Scientist: The target is FlgA from Campylobacter, a chaperone that helps assemble the P-ring of the flagellar basal body. The sequence used here may be only one domain of it.

Target sequence: MRKICFVFLFLWQILEAGNLDLVKAALTKEYQNNFPQIAIKQVDLKITSLPRDFEQFEFLRIANGKFNKSQGFLRAEFKTPQNISKNVFFRYFIRANLEVLRSTRAIKRGDRIGAFDYKIVMMDFDKVPSNALSKEDLNNLLAKNNISKNTILRQNMFKTTAIIKRNDQVIGVLK

The binder is a minibinder of 66 residues.

Starting binder sequence: MKTYKEKVKEVVEKIKNSNLSEEELDKLLQELLDDIFDNYPEDEEAMEFLVLYQQLDIFLEAIENQ

This is the structural model for those sequences.
């Protein structure tokens, strides 16, 4: 028991990530939380030099950013070995792809969007429209206007119809 | 509403008019950087200033301790 615990603790120390890797992992997690279908290819942190004893700091979290663009600034929050709060600021860059919906055929005004009207494609995160329609938002959408084939679908191209949903068996089941 | 430049000027004046200990100065500067980050997150100029100032502070600390 004691020998096995010592070996695991020793191996764990050898595999422990450095503080920059911990910050990158936290940033990656923020983007994955904000964009569940994101594929991150690269994360870069930019800082000319690090504080003295930076690897002796205890990483706590990254703070308060929107984390919605391919670059920005973050605050990484630490405790020093003396238990003093210390913040380090980074410029960051990410390279990533995001899932978007592209029409596979023309969609007429008033048509309900269905599974055969689109396909999922990967797009450069920098090129994705801010109002891109996600696969999770597809319920009961009607096209406001005609949509050409090969169009990146956006939220403002559609409206929700409560009439179809209210008149379906789904309403009857809720009773 | 104060600009980030006005906040920096206020801290500079406080430093010039006070006999701050090294610990008090470090705390004041960290509070300034945190305040700029919290209040001007969409201001690119403010964020560039924040990063530049941090780098100068790290550089000066390294020189002092060599």
């Amino acid at each position: 028991m004691r020998k096995i615990c010592f070996v695991f603790l020793f191996l764990w120390q050898i595999l422990e990530a450095g503080n920059l890797d911990l910050v990158k992992a936290a940033l990656t997690k923020e983007y994955q939380n904000n964009f569940p279908q994101i594929a991150i290819k690269q994360v870069d942190l930019k800082i000319t030099s690090l504080p003295r004893d930076f690897e002796q700091f205890e990483f706590l979290r990254i703070a308060n950013g929107k984390f919605n663009k391919s670059q920005g600034f973050l605050r990484a929050e630490f405790k020093t070995p003396q238990n003093i709060s210390k913040n380090v600021f980074f410029r960051y860059f990410i390279r990533a792809n995001l899932e978007v919906l592209r029409s596979t055929r023309a969609i007429k005004r008033g048509d309900r969007i269905g599974a055969f009207d689109y396909k999922i494609v990967m797009m450069d995160f920098d090129k994705v429209p801010s109002n891109a329609l996600s696969k999770e938002d597809l319920n009961n959408l009607l096209a406001k206007n005609n949509i050409s084939k090969n169009t990146i679908l956006r939220q403002n191209m559609f409206k929700t119809t409560a009439i179809i949903k209210r008149n379906d068996q789904v309403i009857g089941v809720l009773k | 509403m104060k600009t980030y430049k006005e906040k920096v000027k206020e801290v500079v004046e406080k430093i010039k008019n006070s006999n701050l200990s090294e610990e008090e100065l470090d705390k004041l500067l960290q509070e300034l950087l945190d305040d700029i980050f919290d209040n001007y997150p969409e201001d690119e100029e403010a964020m560039e200033f924040l990063v530049l100032y941090q780098q100068l502070d790290i550089f000066l600390e390294a020189i002092e301790n060599q």

Where does it sit?

Colleague: On two neighboring strand stretches of the target, Phe73 to Arg75 and Lys86 to Arg91, plus loop residues Thr48 to Arg52 and Lys66. The site mixes exposed greasy side chains with several positive charges. Binder helix 2 brings Phe37 between acidic Asp34 and Asp38, helix 3 adds Met47, Glu48, Leu50 and Val51, and a loop with Gln54 and Gln55 leads to Ile58 on helix 4. Everything here, poses and outcomes alike, is a model's computed opinion of the interface; none of it was measured at the bench.

Scientist: First trial, on helix 2. Can phenylalanine 37 to methionine be regarded as beneficial for engagement of the target?

Colleague: No, it is predicted to be strongly detrimental, so the starting design stays the baseline. Binder Phe37 lies against target Leu74, Arg75 and Phe89. With methionine, the model finds no placement it trusts, so there are no new contacts to read. Methionine is greasy too, so the loss probably reflects the missing aromatic ring.

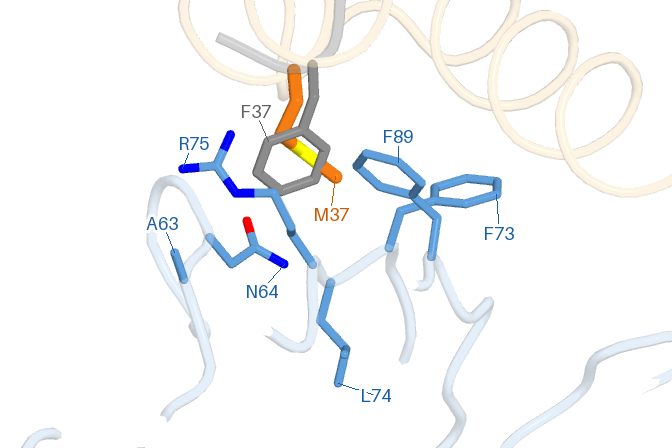
Close-up of phenylalanine 37 to methionine, with the old side chain gray, the new one orange, and target residues including Leu74, Arg75 and Phe89 blue. Dashes in these pictures mark polar contacts in a single prediction; the text goes by what most predictions agree on, which may be fewer bonds.

Scientist: Would phenylalanine 37 to aspartate, together with aspartate 38 to asparagine, likely compromise the hold of the binder on the target?

Colleague: Yes, likely compromising it badly; the baseline is unchanged. Phe37 gives up its greasy contacts, and Asp38 its salt bridge with target Arg75. Again no dependable pose emerges. A charge in a greasy spot is a plausible cause, but the two substitutions can't be separated.

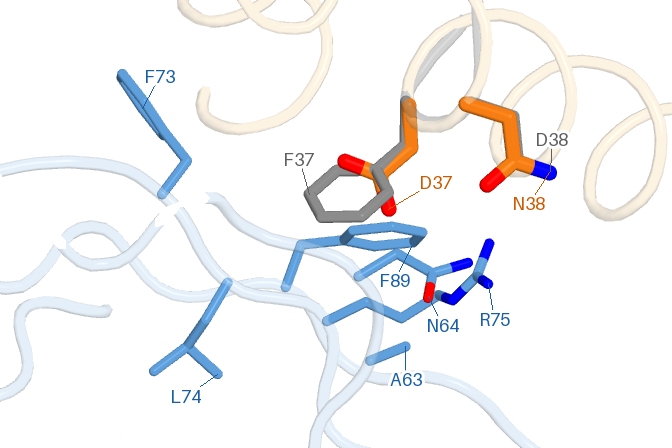
Close-up of phenylalanine 37 to aspartate and aspartate 38 to asparagine, laid onto the earlier design's pose, with target Leu74, Arg75 and Phe89.

Scientist: What happens to binding in the glutamine 30 to glutamate variant?

Colleague: It likely stays put, and the baseline is kept. On helix 2, Gln30's side chain hydrogen-bonds to the backbone of target Ser85. Glutamate instead forms a salt bridge with target Lys86. One polar contact replaces another, which may be why the prediction hardly moves.

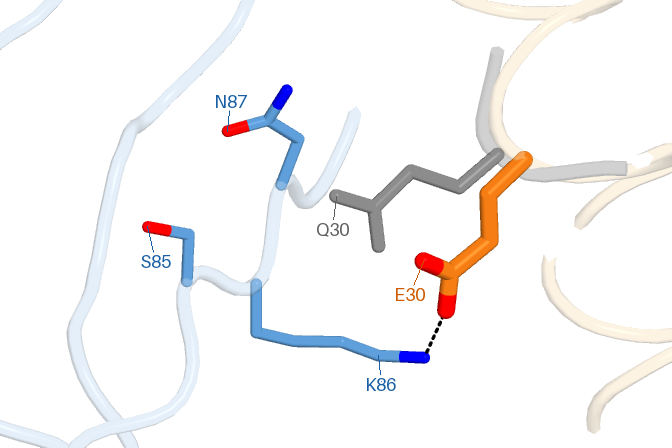
Close-up of glutamine 30 to glutamate, with target Ser85, Lys86 and Asn87.

Scientist: Can leucine 33 to isoleucine plus glutamine 54 to leucine be regarded as beneficial for engagement of the target?

Colleague: No, the pair is predicted to be detrimental, and it is dropped. Leu33, on helix 2, touches target Phe89. Gln54, in the loop after helix 3, lies on Val88 and Phe89 and hydrogen-bonds to the backbone of Phe89. Leucine's side chain can't make that hydrogen bond, a possible reason, but the variant has no reliable pose and either substitution could be responsible.

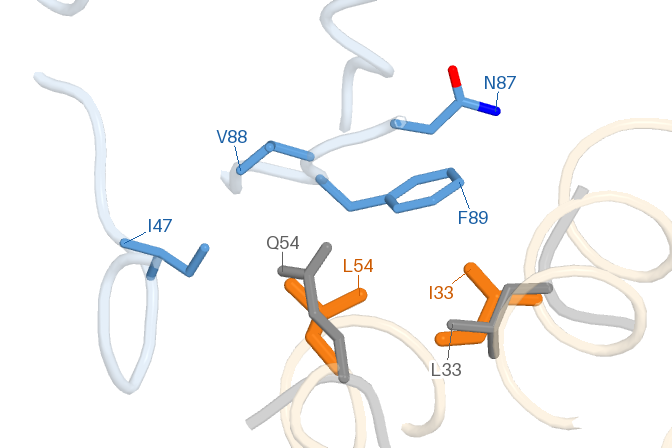
Close-up of leucine 33 to isoleucine and glutamine 54 to leucine, with target Ile47, Asn87, Val88 and Phe89.

Scientist: Would lysine 9 to glutamate with leucine 50 to valine likely compromise the hold of the binder on the target?

Colleague: Unlikely; the hold would probably tighten, and by a large margin. This variant becomes the baseline. Residue 9, on helix 1, has no steady contact with the target before or after. Residue 50, on helix 3, touches target Phe89 either way. Elsewhere, binder Val51 now reaches Phe89 too, and binder Asn65 hydrogen-bonds to target Arg52. The smaller valine may let the helix settle differently, but the trial doesn't separate the two substitutions.

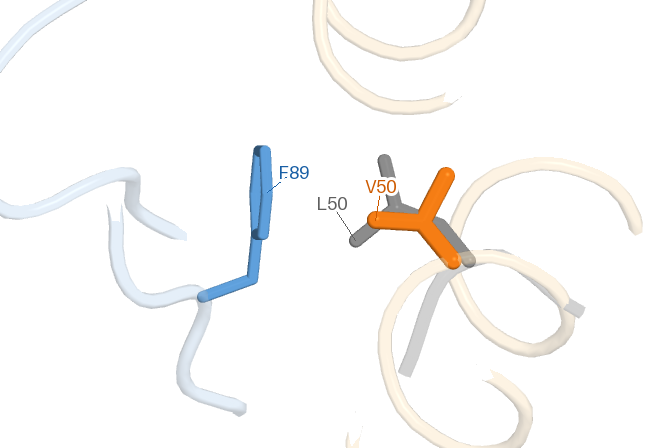
Close-up of leucine 50 to valine, with target Phe89.

Scientist: What happens to binding in the variant that takes valine 50 back to leucine and changes asparagine 65 to serine?

Colleague: It likely goes down, so valine 50 and asparagine 65 stay. Leu50 still touches target Phe89, and Ser65, on helix 4, still hydrogen-bonds to target Arg52. What disappears is Val51's contact with Phe89 and Phe37's with Phe73. That fits valine suiting position 50, though the serine could share the blame.

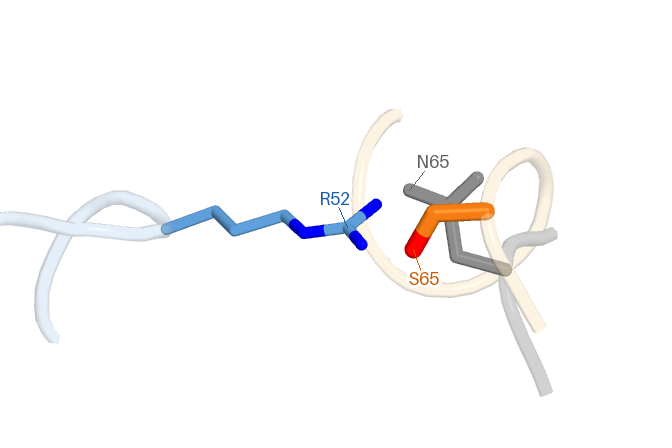
Close-up of asparagine 65 to serine, with target Arg52.

Scientist: Can isoleucine 58 to phenylalanine be regarded as beneficial for engagement of the target?

Colleague: Yes, it is predicted to be beneficial, and it joins the baseline. At the start of helix 4, Ile58 lies against target Ser49, Leu50 and Pro51. Phenylalanine keeps all three and adds Lys86 and Val88. The larger side chain probably covers more of the surface.

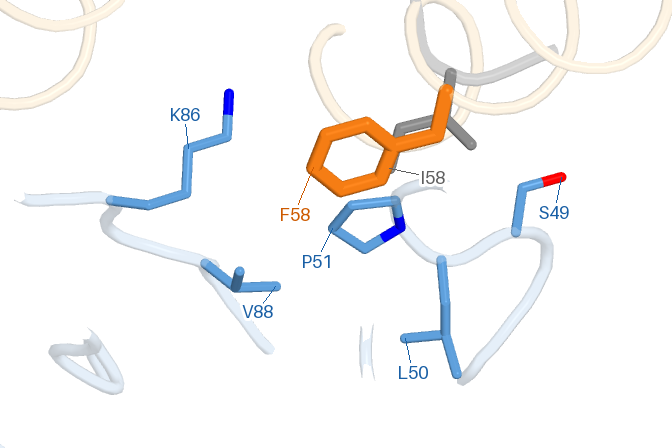
Close-up of isoleucine 58 to phenylalanine, with target Ser49, Leu50, Pro51, Lys86 and Val88.

Scientist: Would glutamate 44 to tyrosine and glutamine 54 to tyrosine likely compromise the hold of the binder on the target?

Colleague: Yes, likely compromising it, so neither is kept. On helix 3, Glu44 touches target Phe73 and has a salt bridge with Arg91; tyrosine keeps the touch but has only a hydrogen bond to Arg91. Tyr54 gains greasy contacts with Ile47, Pro51 and Val88, yet loses Gln54's hydrogen bonds to the backbone of Asn87 and Phe89. Lost polar pairing may outweigh the added bulk, but the shares are unknown.

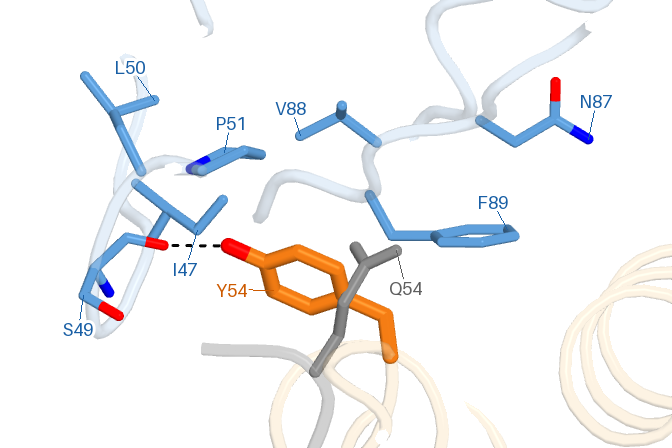
Close-up of glutamine 54 to tyrosine, with target Ile47, Ser49, Pro51, Val88 and Phe89.

Scientist: What happens to binding in the phenylalanine 37 to lysine variant?

Colleague: It likely goes down, and steeply; phenylalanine stays. In the current baseline, Phe37 touches target Asn64, Phe73, Leu74, Arg75 and Phe89. With lysine the pose is no longer credible. A positive charge near Arg75 and among greasy neighbors is a likely misfit.

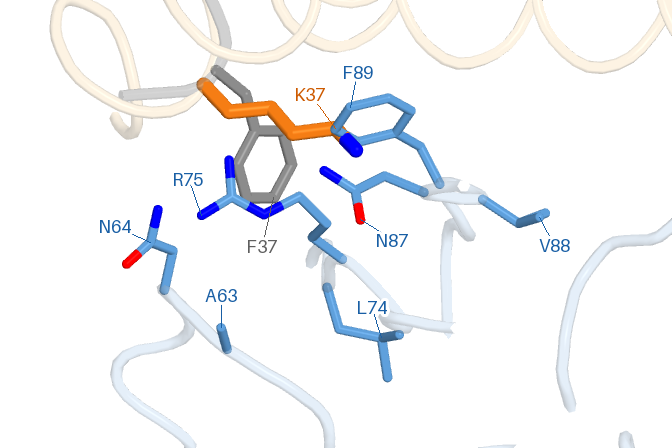
Close-up of phenylalanine 37 to lysine, laid onto the earlier design's pose, with target Leu74, Arg75 and Phe89.

Scientist: Can the same phenylalanine 37 to lysine, now with glutamate 42 to proline, be regarded as beneficial for engagement of the target?

Colleague: No, it is predicted to be strongly detrimental, and the baseline holds. Glu42, in the loop after helix 2, has a salt bridge with target Lys66, which proline cannot form. The pose is again untrustworthy. Since lysine 37 alone already does this much predicted harm, proline's own effect can't be read.

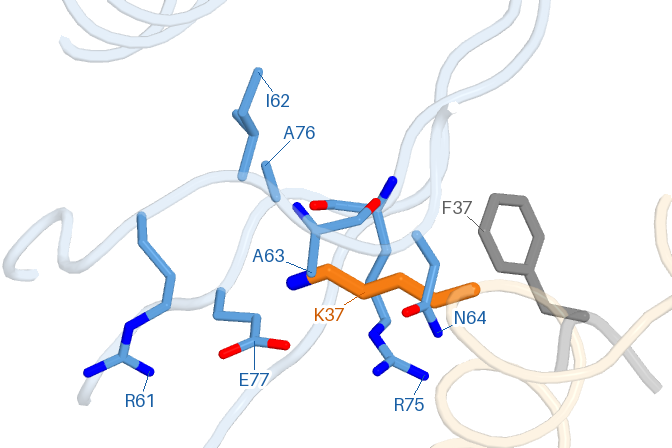
Close-up of phenylalanine 37 to lysine from the paired variant, laid onto the earlier design's pose, with target Ala63, Asn64 and Arg75.

Scientist: Would glutamine 55 to asparagine likely compromise the hold of the binder on the target?

Colleague: Unlikely; the hold would probably tighten, and asparagine 55 enters the baseline. In the loop before helix 4, Gln55 touches target Ile47 and Thr48 and hydrogen-bonds to Thr48 and the backbone of Lys46. Asparagine swaps these for one hydrogen bond to the backbone of Leu50. Around it, binder Asp26 pairs with Lys86, Asp57 pairs with Arg52, and Leu52 touches Thr48, while Phe58 lets go of Leu50 and Pro51. The shorter side chain may allow this rearrangement.

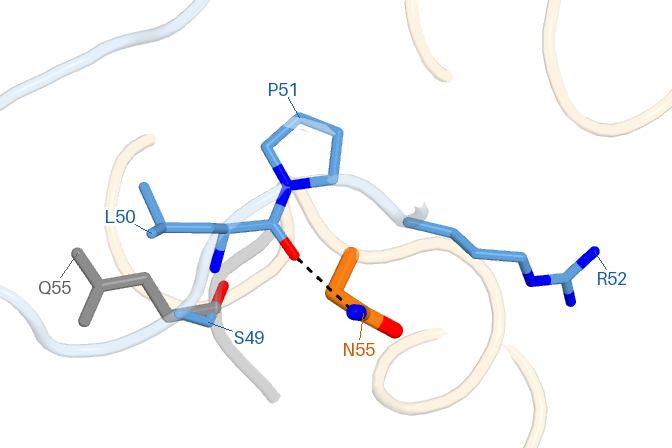
Close-up of glutamine 55 to asparagine, the old binder laid onto the new pose, with target Ser49, Leu50, Pro51 and Arg52.

Scientist: What happens to binding in the variant with glutamine 54 to leucine and aspartate 57 to glutamate?

Colleague: It likely goes down, so both are set aside. Leu54 lies on target Val88 and Phe89 but loses Gln54's hydrogen bonds to the backbone of Ser49 and Phe89. Glu57 has only marginal contact with Arg52, where Asp57 has a salt bridge. Lost polar contacts are a reasonable explanation, with the blame unassigned.

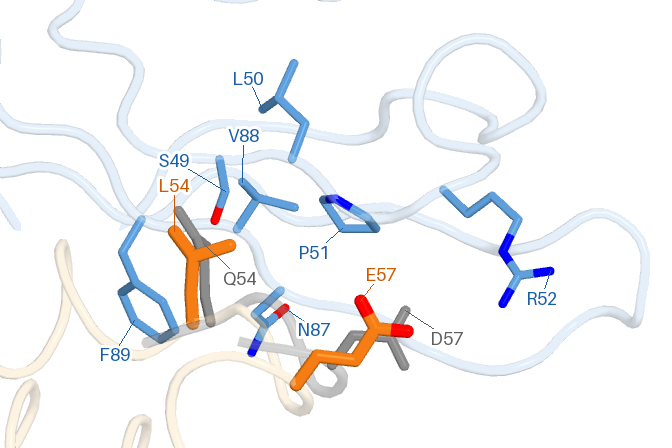
Close-up of glutamine 54 to leucine and aspartate 57 to glutamate, with target Ser49, Arg52, Val88 and Phe89.

Scientist: Can methionine 47 to leucine be regarded as beneficial for engagement of the target?

Colleague: No, it is predicted to be inconsequential, and methionine stays. On helix 3, either side chain rests on target Phe73. Both are greasy and of similar size, which fits the flat result.

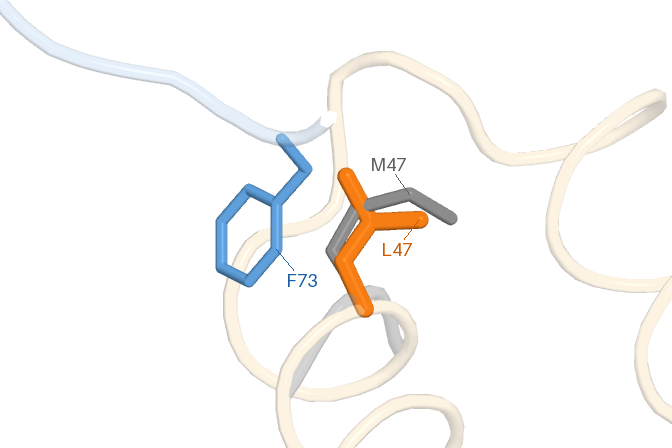
Close-up of methionine 47 to leucine, with target Phe73.

Scientist: Would glutamine 54 to tyrosine, this time alone, likely compromise the hold of the binder on the target?

Colleague: Yes, likely compromising it severely; glutamine stays. Tyr54 touches target Ile47 and Ser49 and keeps a hydrogen bond to the backbone of Ser49, but every contact with Phe89 is gone. Binder Leu52 and Asp57 also lose Thr48 and Arg52. The bulkier ring probably disturbs the loop's fit.

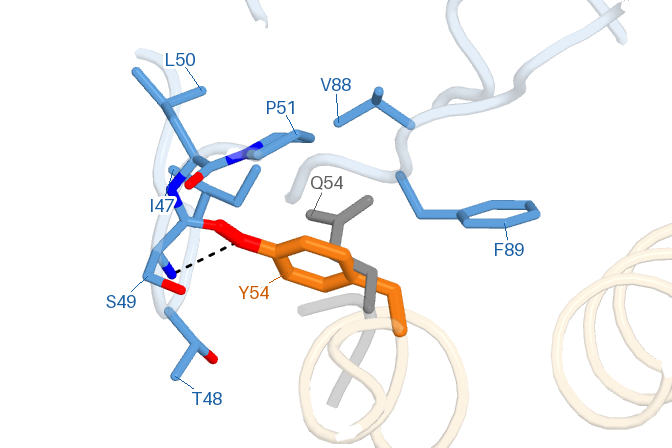
Close-up of glutamine 54 to tyrosine, with target Ile47, Ser49, Pro51 and Phe89.

Scientist: What happens to binding in the variant with aspartate 26 to glutamine and phenylalanine 37 to tyrosine?

Colleague: It likely stays put, and the baseline is retained. On helix 2, Gln26 has almost no contact with target Lys86, where Asp26 has a salt bridge. Tyr37 keeps Leu74, Arg75 and Phe89, drops Phe73, and hydrogen-bonds to the backbone of Arg75. Keeping an aromatic ring at 37 may be what spares this variant. Asp57's salt bridge with Arg52 also goes, without visible predicted cost.

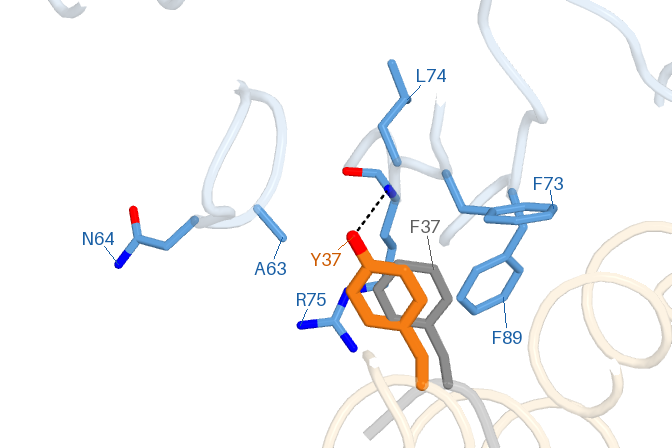
Close-up of phenylalanine 37 to tyrosine, with target Phe73, Leu74, Arg75 and Phe89.

Scientist: Can phenylalanine 37 to threonine be regarded as beneficial for engagement of the target?

Colleague: No, it is predicted to be detrimental, and it is not adopted. Thr37 hydrogen-bonds to target Arg75, and the binder's backbone there hydrogen-bonds to Asn64, but of the greasy contacts only Phe89 remains. Threonine is probably too small to cover what phenylalanine covers.

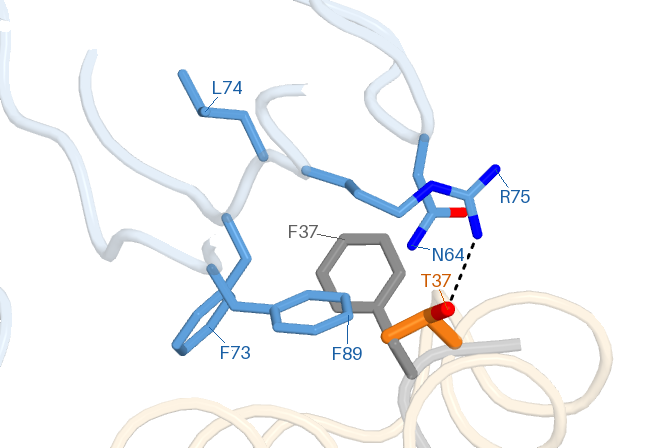
Close-up of phenylalanine 37 to threonine, with target Asn64, Phe73, Leu74, Arg75 and Phe89.

Scientist: Would aspartate 38 to glutamate with glutamine 54 to phenylalanine likely compromise the hold of the binder on the target?

Colleague: Yes, likely compromising it heavily, so the baseline stands. Glu38 keeps the salt bridge with target Arg75. Phe54 touches Ile47, Pro51, Val88 and Phe89 but can't replace Gln54's side-chain hydrogen bonds to the backbone of Ser49 and Phe89. That loss may matter, though the substitutions came together.

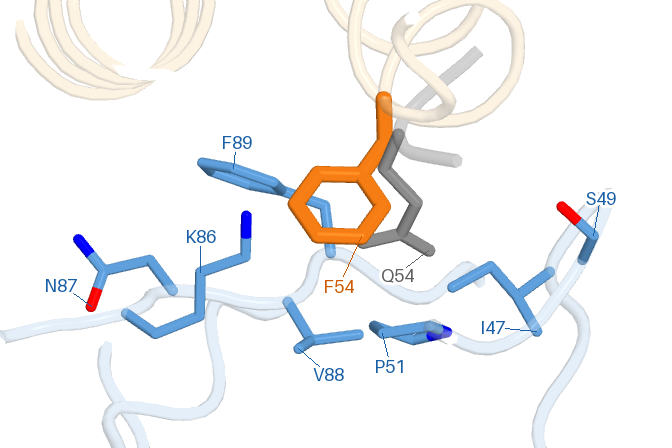
Close-up of glutamine 54 to phenylalanine, with target Ile47, Pro51, Val88 and Phe89.

Scientist: So which design comes out on top?

Colleague: The baseline carrying glutamate 9, valine 50, asparagine 55 and phenylalanine 58. It is predicted to be far better than the start, with a confident modelled interface.

Final binder sequence: MKTYKEKVEEVVEKIKNSNLSEEELDKLLQELLDDIFDNYPEDEEAMEFVVLYQNLDFFLEAIENQ

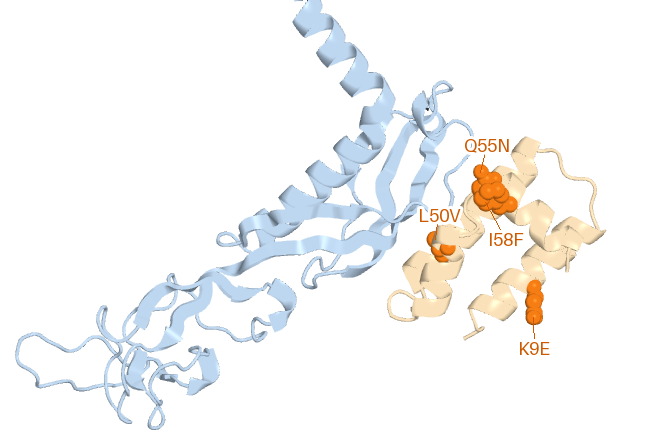
The whole final complex, target pale blue and binder pale orange, with the side chains that differ from the start as orange spheres.

Scientist: What does this target want from a binder?

Colleague: The predictions favor an aromatic side chain at 37, against target Leu74, Arg75 and Phe89. Methionine, threonine and lysine each fall short alone, while tyrosine holds level alongside a second substitution. Position 54 favors glutamine, which combines contact with Phe89 and hydrogen bonds to target backbone. Tyrosine fails there alone; leucine and phenylalanine fail only in pairs, so the case against them is weaker.

At 58, phenylalanine is favored over isoleucine, and at 55, asparagine over glutamine. Valine at 50 looks favorable, but it was never tested alone. Position 47 needs a greasy side chain for Phe73, and methionine or leucine serves.

Acids at 34, 38, 42, 44 and 48 face the target's Arg75, Lys66 and Arg91, which makes chemical sense, though no trial isolates their value. An added acid at 30, facing Lys86, brings no predicted gain. Avoid charge at 37 and bulky rings at 54, and don't assume that more contacts mean a better predicted design.